The target was Regulator of G-protein signaling 8.

Target sequence: MKTRLGCLSKKSDSYSDFSEFLPPAHDTTARWLKLSTDEVVRWSESFDHLLSHKHGLAAFRTFLKSEFSDENIEFWMACEEYKKTKSSTKLVSKANKIYQEFLDIQAPREVNIDHRTREKTKQSLEDPSPTSLNEVQAKVYSLMERDSYPRFLRSKMYKDLVSRAHARGQRRSV

Starting nanobody: QVQLQESGGGLVQAGGSLRLSCAASGSTEDIVTMGWYRQAPGKQREFVAISLFSYTNYAGSVKGRFTISRDNAKNTVYLQMNSLEPEDTAVYYCNVMTAFYDYWGQGTQVTVSA

Predicted structure:
């Protein structure tokens, strides 16, 4: 629903348990320490939590790019940007680009939708509005929630992120 | 708003090595992922390597020969390319991701002669 309101990133800052958010001149390890345990664990609580968190979204996109299967998340993000478009001229232009890249038969990054959904979307784009892609976007979201999201949660990438967050909190006992 | 500058390309004989660099400037605090793609003449751009925190991954065709690394203090990503083959000839593009935006460099030419 309203999962991408950027204000959450500022107000939901959960680095209170971790003092390493501050260092400016450190290597990859220092940036890794900025990622709180609570944030990484919250990604597994719902797909909305993963997609609404900037590091979660980037990690999920990275996972899918590494598997050559990022067409659904890239389509979903293009639809998020489309919804925010206020100019009627730009809506038409963006709708055409999204359809050609993701939705048309044999599109270069074709998402997995049925023929009826494709035709219904094509008809809705004959007179585009900010909501014209909502239905197909919801179907693609559901595909990711049932397939890509569980695969991410079982991935080496996600397990490494969780493990490193816990180890940082526990390494002090050494 | 992130600007990218690649360097390190050039001509090398098969079996040789090159090291590519990509420096990011501008609003770099939100950078999460840095990576490399390449495009050979007449082909589509393809994935080469990506770095996210301590996680890295590679295309199968370069695994074991190429190594990606980052210097976060300089907001710079590197690609060490060893045992180069003529089929590695391409324009190499730096890619940087934040949550919602991808940024691309201008590309640097790598040519591997037989």
């Amino acid at each position: 629903m309203k999962t991408r309101l950027g204000c959450l990133s500022k107000k939901s800052d959960s680095y209170s348990d971790f003092s390493e958010f501050l260092p400016p001149a450190h290597d990859t390890t220092a940036r890794w320490l900025k990622l709180s345990t609570d944030e990484v664990v919250r990604w597994s609580e719902s797909f909305d939590h993963l997609l609404s968190h900037k590091h979660g979204l980037a990690a999920f996109r990275t996972f899918l790019k590494s598997e050559f299967s990022d067409e659904n998340i890239e389509f979903w993000m293009a639809c998020e940007e489309y919804k925010k478009t206020k100019s009627s001229t730009k809506l038409v232009s963006k709708a055409n680009k999204i359809y050609q890249e993701f939705l048309d038969i044999q599109a270069p990054r074709e998402v997995n939708i049925d023929h009826r959904t494709r035709e219904k979307t094509k008809q809705s784009l004959e007179d585009p509005s900010p909501t014209s892609l909502n239905e197909v976007q919801a179907k693609v979201y559901s595909l990711m929630e049932r397939d890509s999201y569980p695969r991410f949660l079982r991935s080496k990438m996600y397990k490494d992120l969780v493990s490193r967050a816990h180890a940082r909190g526990q390494r002090r006992s050494v | 708003q992130v600007q990218l500058q690649e360097s390190g390309g050039g001509l090398v004989q098969a079996g040789g090595s090159l090291r590519l660099s990509c420096a990011a400037s501008g609003s770099t605090e939100d950078i999460v992922t840095m990576g490399w793609y390449r495009q050979a003449p007449g082909k589509q751009r393809e994935f080469v390597a990506i770095s996210l925190f301590s996680y890295t991954n590679y295309a199968g065709s370069v695994k074991g020969r190429f190594t990606i690394s980052r210097d976060n203090a300089k907001n710079t990503v590197y690609l060490q390319m060893n045992s180069l083959e003529p089929e590695d000839t391409a324009v190499y593009y730096c890619n940087v991701m934040t949550a919602f935006y991808d940024y691309w460099g201008q590309g640097t030419q790598v040519t591997v002669s037989a």

All structures and changes in binding described here were predicted by a computational model, and none was observed in an experiment.

The first variant changed L to R at position 52 of the binder (numbered sequentially along the chain), and predicted binding was weaker. In the starting design, this CDR2 leucine lay against target A59, T62 and M157. The arginine variant could not be placed reliably, but a long, charged side chain probably suited that largely nonpolar helical patch poorly. The starting design remained the current lead.

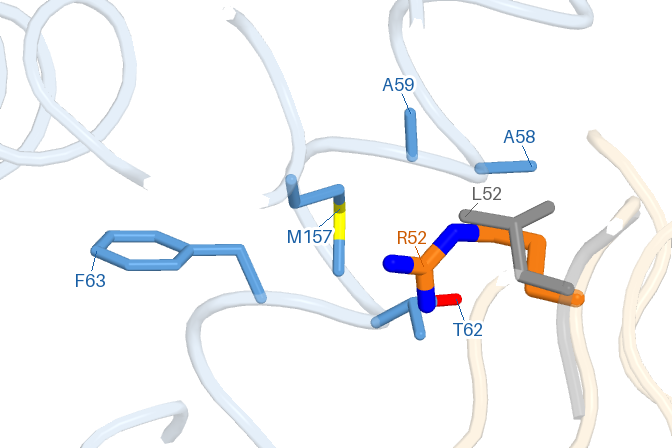
L to R at position 52, overlaid on the starting pose, with the old side chain in gray, the new one in orange and target A58, A59, T62, F63 and M157 in blue. Each close-up shows one of several predicted models, with close polar atoms joined by dashes; a bond that most other predictions lack is treated as absent in the text.

With S to E at position 54, also in CDR2, predicted affinity rose. The serine had only grazed target R164. In a shifted pose, the glutamate rested against R164 and formed a salt bridge with target R168, so its extra reach and negative charge plausibly suited this basic stretch. This variant became the current lead.

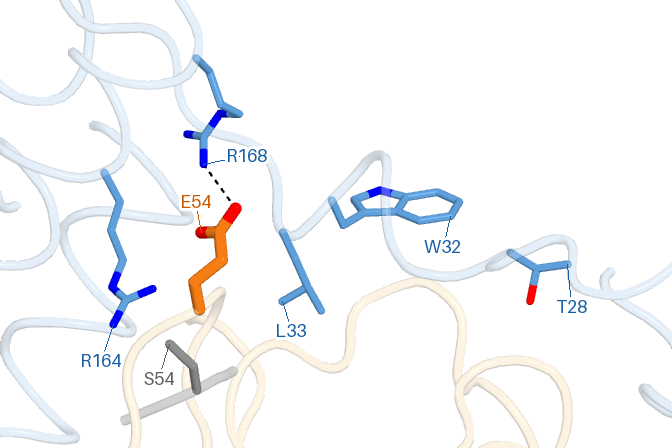
S to E at position 54, with target W32, L33, R164 and R168.

The next variant combined D to L at position 30, F to V at position 53, E to W at position 54 and F to E at position 100. It was strongly disfavored by the calculation and gave no dependable pose. In the current lead, binder F53 touched target L33, L35, H55 and L161, and F100 in CDR3 touched target L57 and M77, while D30 in CDR1 made little contact. Shrinking one ring, replacing the other with a charge and removing the E54 salt bridge could each have contributed.

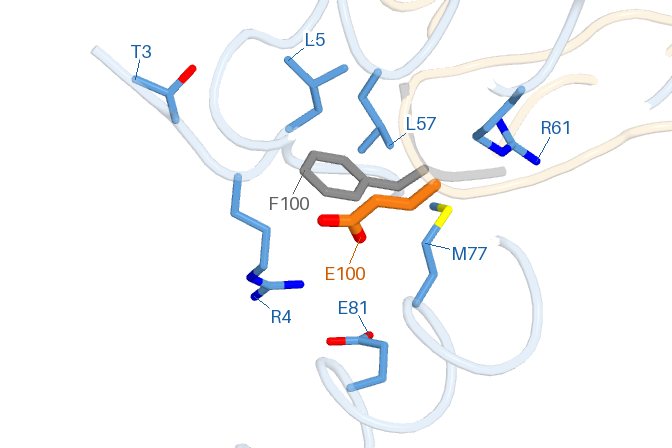
F to E at position 100, overlaid on the lead's pose, with target L57, R61, M77 and E81.

V to H at position 32, F to Q at position 53, Y to E at position 55 and D to W at position 102 together made predicted binding much weaker. Binder V32 had sat on target A58, Y55 had lain along target K156, M157 and D160, and D102 had paired with target R61 and K65. The new contacts could not be established. Likely costs included putting polar groups on nonpolar surfaces, bringing an acid close to target D160 and losing the salt bridges.

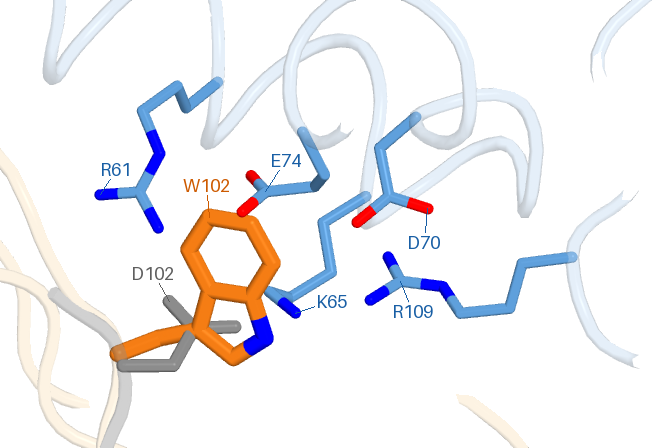
D to W at position 102, overlaid on the lead's pose, with target R61, K65, D70 and E74.

S to G at position 27 left predicted affinity about the same. This CDR1 serine had just brushed target C7, and after a shift in pose the glycine had no consistent partner. The hydroxyl appeared to matter little, and the current lead was kept.

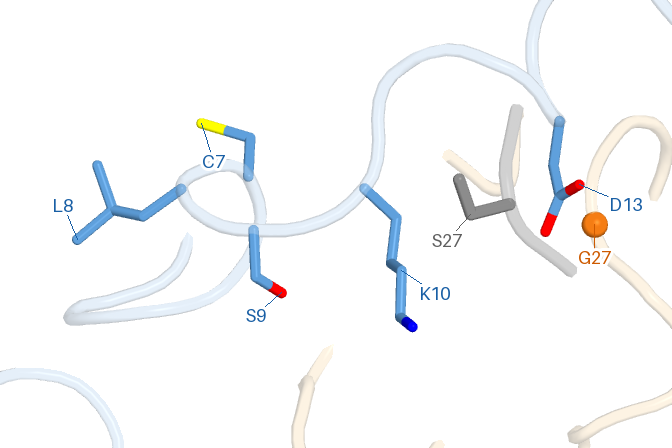
S to G at position 27, with target C7, L8, S9 and K10.

Pairing T to D at position 28 with T to S at position 98 was neither favored nor disfavored by the calculation. Binder position 28 had no lasting contact in either form. Position 98, in CDR3, hydrogen-bonded to target R61 through its backbone, which serine did as well. As the pose moved, binder W104 met target L5 and binder D102 lost its salt bridge to R61. Neither mutation was carried forward.

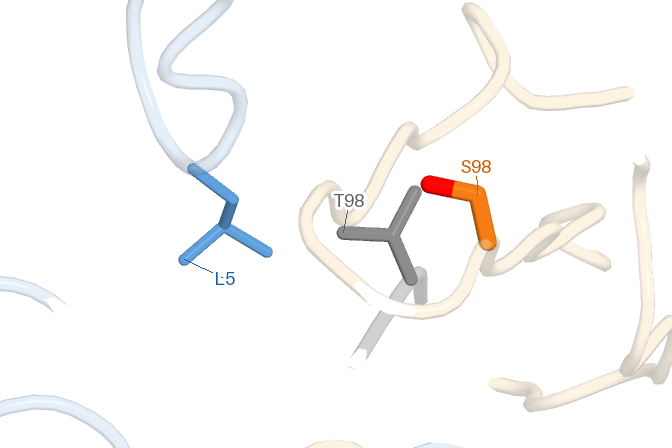
T to S at position 98, with target L5.

Another variant carried S to G at position 27, D to N at position 30, Y to N at position 55 and M to L at position 97. Predicted affinity fell sharply, and no trustworthy pose emerged. The glycine had been neutral alone, and D30 was peripheral. That cast suspicion on the loss of the Y55 ring, or of the flexible CDR3 methionine that had stretched across target R61, T62 and K65, although neither change was isolated.

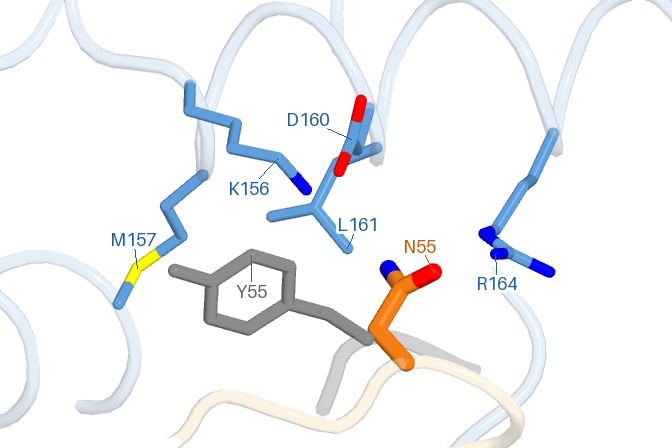
Y to N at position 55, overlaid on the lead's pose, with target K156, M157, D160 and L161.

After Y to W at position 101, predicted binding was essentially unchanged. The CDR3 tyrosine had touched target C7, whereas the tryptophan met target T3 and S9 in an altered pose. The larger ring seemed only to exchange contacts near the target's N terminus, and it was not adopted.

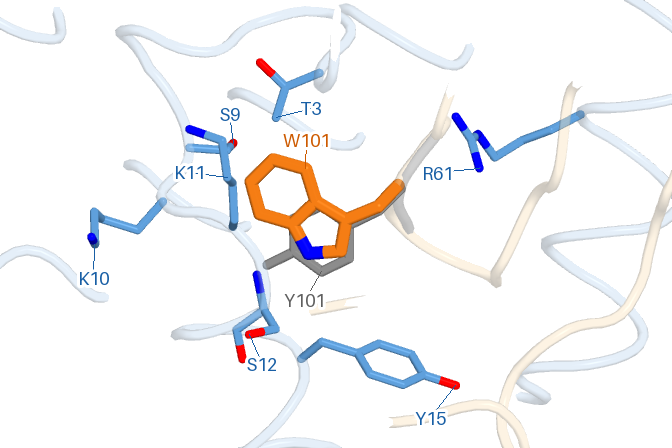
Y to W at position 101, with the old binder overlaid on the new pose beside target T3, S9, K10 and Y15.

Y to F at position 55 was expected to have little effect on affinity. Although the pose moved, the phenylalanine kept the tyrosine's contacts with target K156, M157 and D160. This suggested that the ring did the packing at this CDR2 site and the hydroxyl was dispensable. The current lead retained tyrosine.

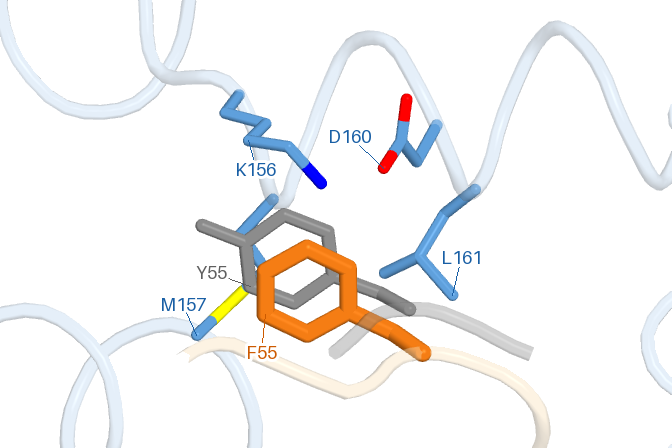
Y to F at position 55, with target K156, M157, D160 and L161.

Combining V to P at position 32, T to E at position 33, Y to W at position 55 and Y to R at position 101 left predicted affinity roughly level. Binder P32 still sat on target A58, while position 33 traded a hydrogen bond to target T62 for a salt bridge with target K65. Binder W55 spread over target Y15, S19, F21, M157 and D160, hydrogen-bonding to S19 and D160, and binder R101 paired with target E81.

The shifted pose also linked binder E54 to target R164 and binder T56 to the backbone of target E20. However, binder F53 left target L161, and binder M97 left target K65. Lost packing and the cost of stripping water from polar groups may have offset the new bonds. The current lead stood.

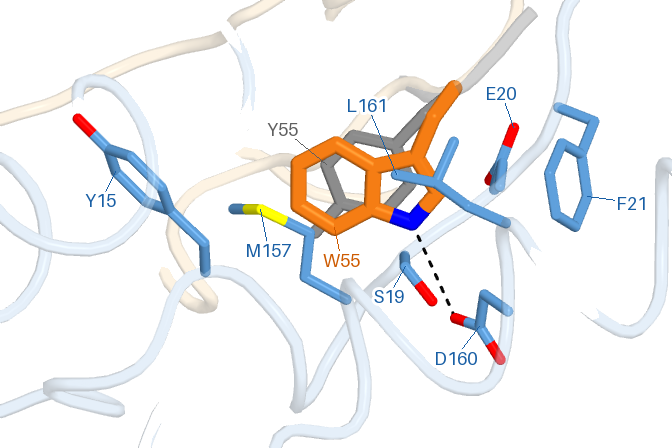
Y to W at position 55, with the old binder overlaid on the new pose beside target Y15, S19, F21, M157 and D160.

V to I at position 32 together with T to V at position 33 was favored by the calculation. Where binder V32 had reached only target A58, the longer isoleucine also reached target K54 and H55. Binder V33 gave up the hydrogen bond to target T62 and only skimmed A58 and T62, and binder L52 slipped off T62 as the pose adjusted. Broader nonpolar coverage of this helix may have outweighed those losses, but the two CDR1 mutations were not tested separately. Both entered the current lead.

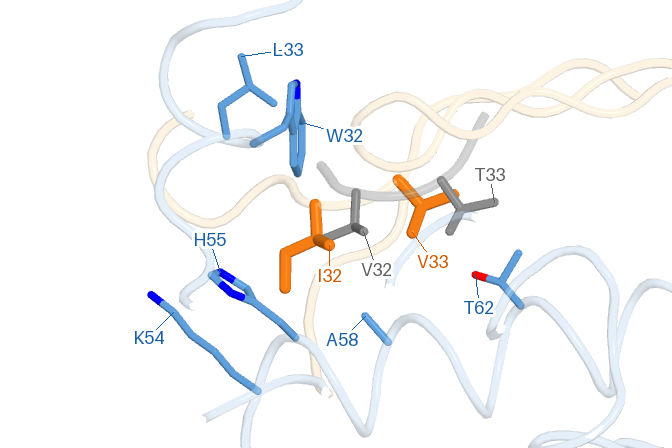
V to I at position 32 and T to V at position 33, with target K54, H55, A58 and T62.

F to Y at position 100 made no appreciable difference to predicted binding. In the current lead the phenylalanine contacted target L57, and in a shifted pose the tyrosine contacted both L57 and target M77. The site appeared to accept either ring, and the mutation was not kept.

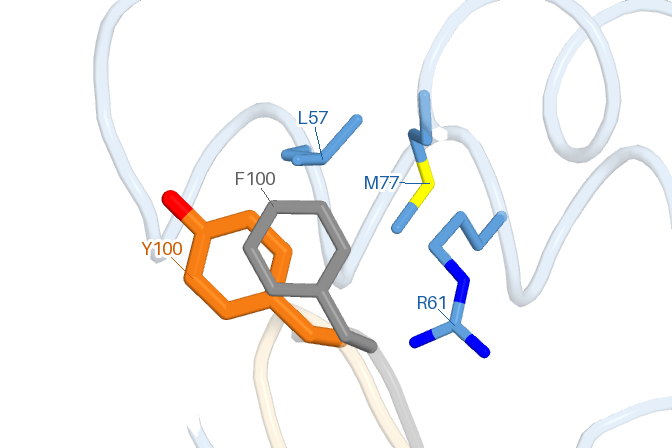
F to Y at position 100, with the old binder overlaid on the new pose beside target L57, R61 and M77.

With F to L at position 53, E to G at position 54, T to I at position 56 and F to Y at position 100, predicted binding was stronger. Binder L53 held on to target H55 and L161 but not L35, and Y100 lay against target L57 and M77. Glycine gave up the salt bridges that E54 had been making with target R164 and R168, while position 56 had no stable contact before or after. In the new pose, binder N95 gained a hydrogen bond to target K65.

These contacts did not clearly explain the gain. A smaller side chain beside a flexible glycine may have let CDR2 settle differently, but no single mutation could be credited. The variant became the current lead.

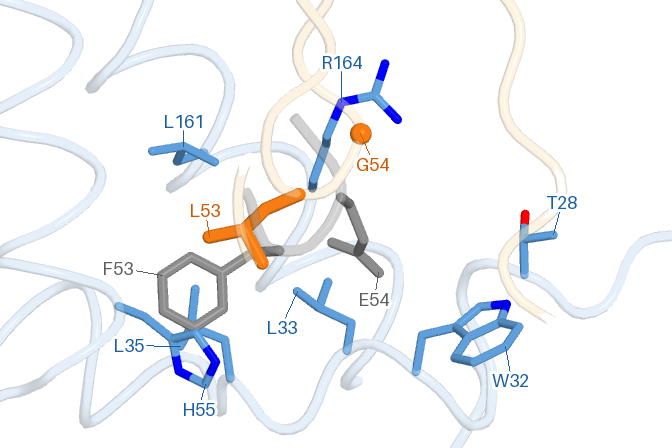
F to L at position 53 and E to G at position 54, with target L35, H55, L161 and R164.

T to E at position 28, D to T at position 30, N to P at position 95 and T to L at position 98 were together expected to reduce affinity greatly. The variant had no reliable pose. Neither CDR1 residue had been in steady contact, whereas binder N95 had hydrogen-bonded to target K65, and the T98 backbone to target R61. Proline could not replace the asparagine's bond, and either it or the bulkier leucine may have distorted CDR3.

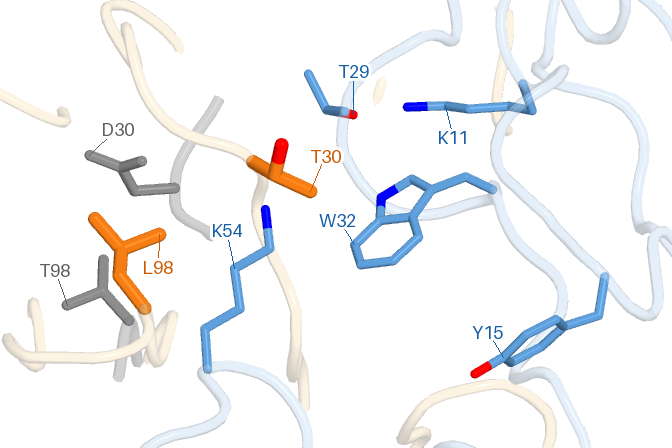
D to T at position 30 and T to L at position 98, with target K11, Y15, T29, W32 and K54.

When I to Y at position 32 was combined with N to D at position 95, predicted affinity fell steeply. Binder Y32 still touched target K54, H55 and A58, and D95 turned the hydrogen bond with target K65 into a salt bridge. The pose shifted, giving framework N72 a hydrogen bond to the backbone of target H26 and taking binder L53 off target L161. The contacts alone did not account for so large a drop, though crowding by the ring or partial burial of the new charge was possible. The current lead was unchanged.

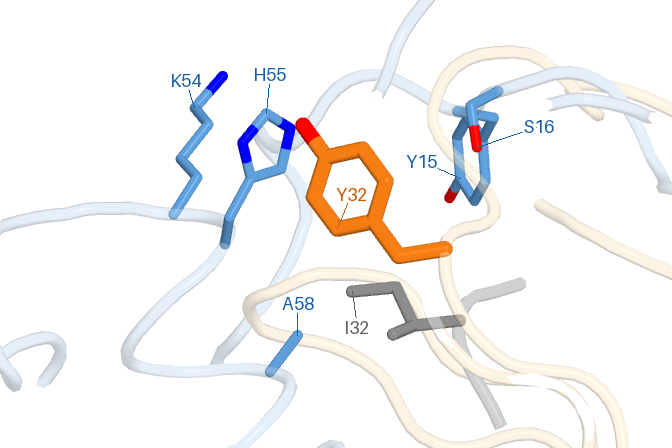
I to Y at position 32, with target Y15, S16, K54, H55 and A58.

The best design overall differed from the start by I32, V33, L53, G54, I56 and Y100. Its predicted binding was far stronger than that of the starting nanobody, and its interface was modelled with confidence.

Final sequence: QVQLQESGGGLVQAGGSLRLSCAASGSTEDIIVMGWYRQAPGKQREFVAISLLGYINYAGSVKGRFTISRDNAKNTVYLQMNSLEPEDTAVYYCNVMTAYYDYWGQGTQVTVSA

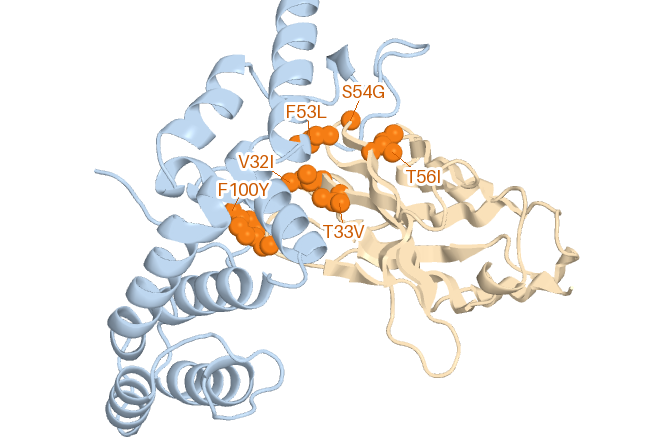
The whole final complex, with the target in pale blue, the binder in pale orange and the side chains that differ from the start as orange spheres.

Against this target, the predictions favored nonpolar packing on the helices. Aliphatic side chains served at binder position 32 (on target K54, H55 and A58), position 52 (on A59, T62 and M157) and position 53 (on H55 and L161). Aromatic rings served at position 55 (on target M157 and D160) and position 100 (on L57 and M77), with F and Y about equivalent at both. The favored CDR3 also held target R61 and K65 through the acid of D102, the neutral amide of N95, the packing of M97 and the backbone of T98 and A99.

The calculation disfavored arginine at binder position 52. It also disfavored combinations that replaced the rings at positions 55 or 100 with smaller polar or acidic residues, removed D102, or replaced N95, though individual blame remained uncertain. Added salt bridges were an unreliable guide to predicted affinity: E54 helped on its own, yet the best design did without it, and other variants with new charge pairs fared no better or much worse.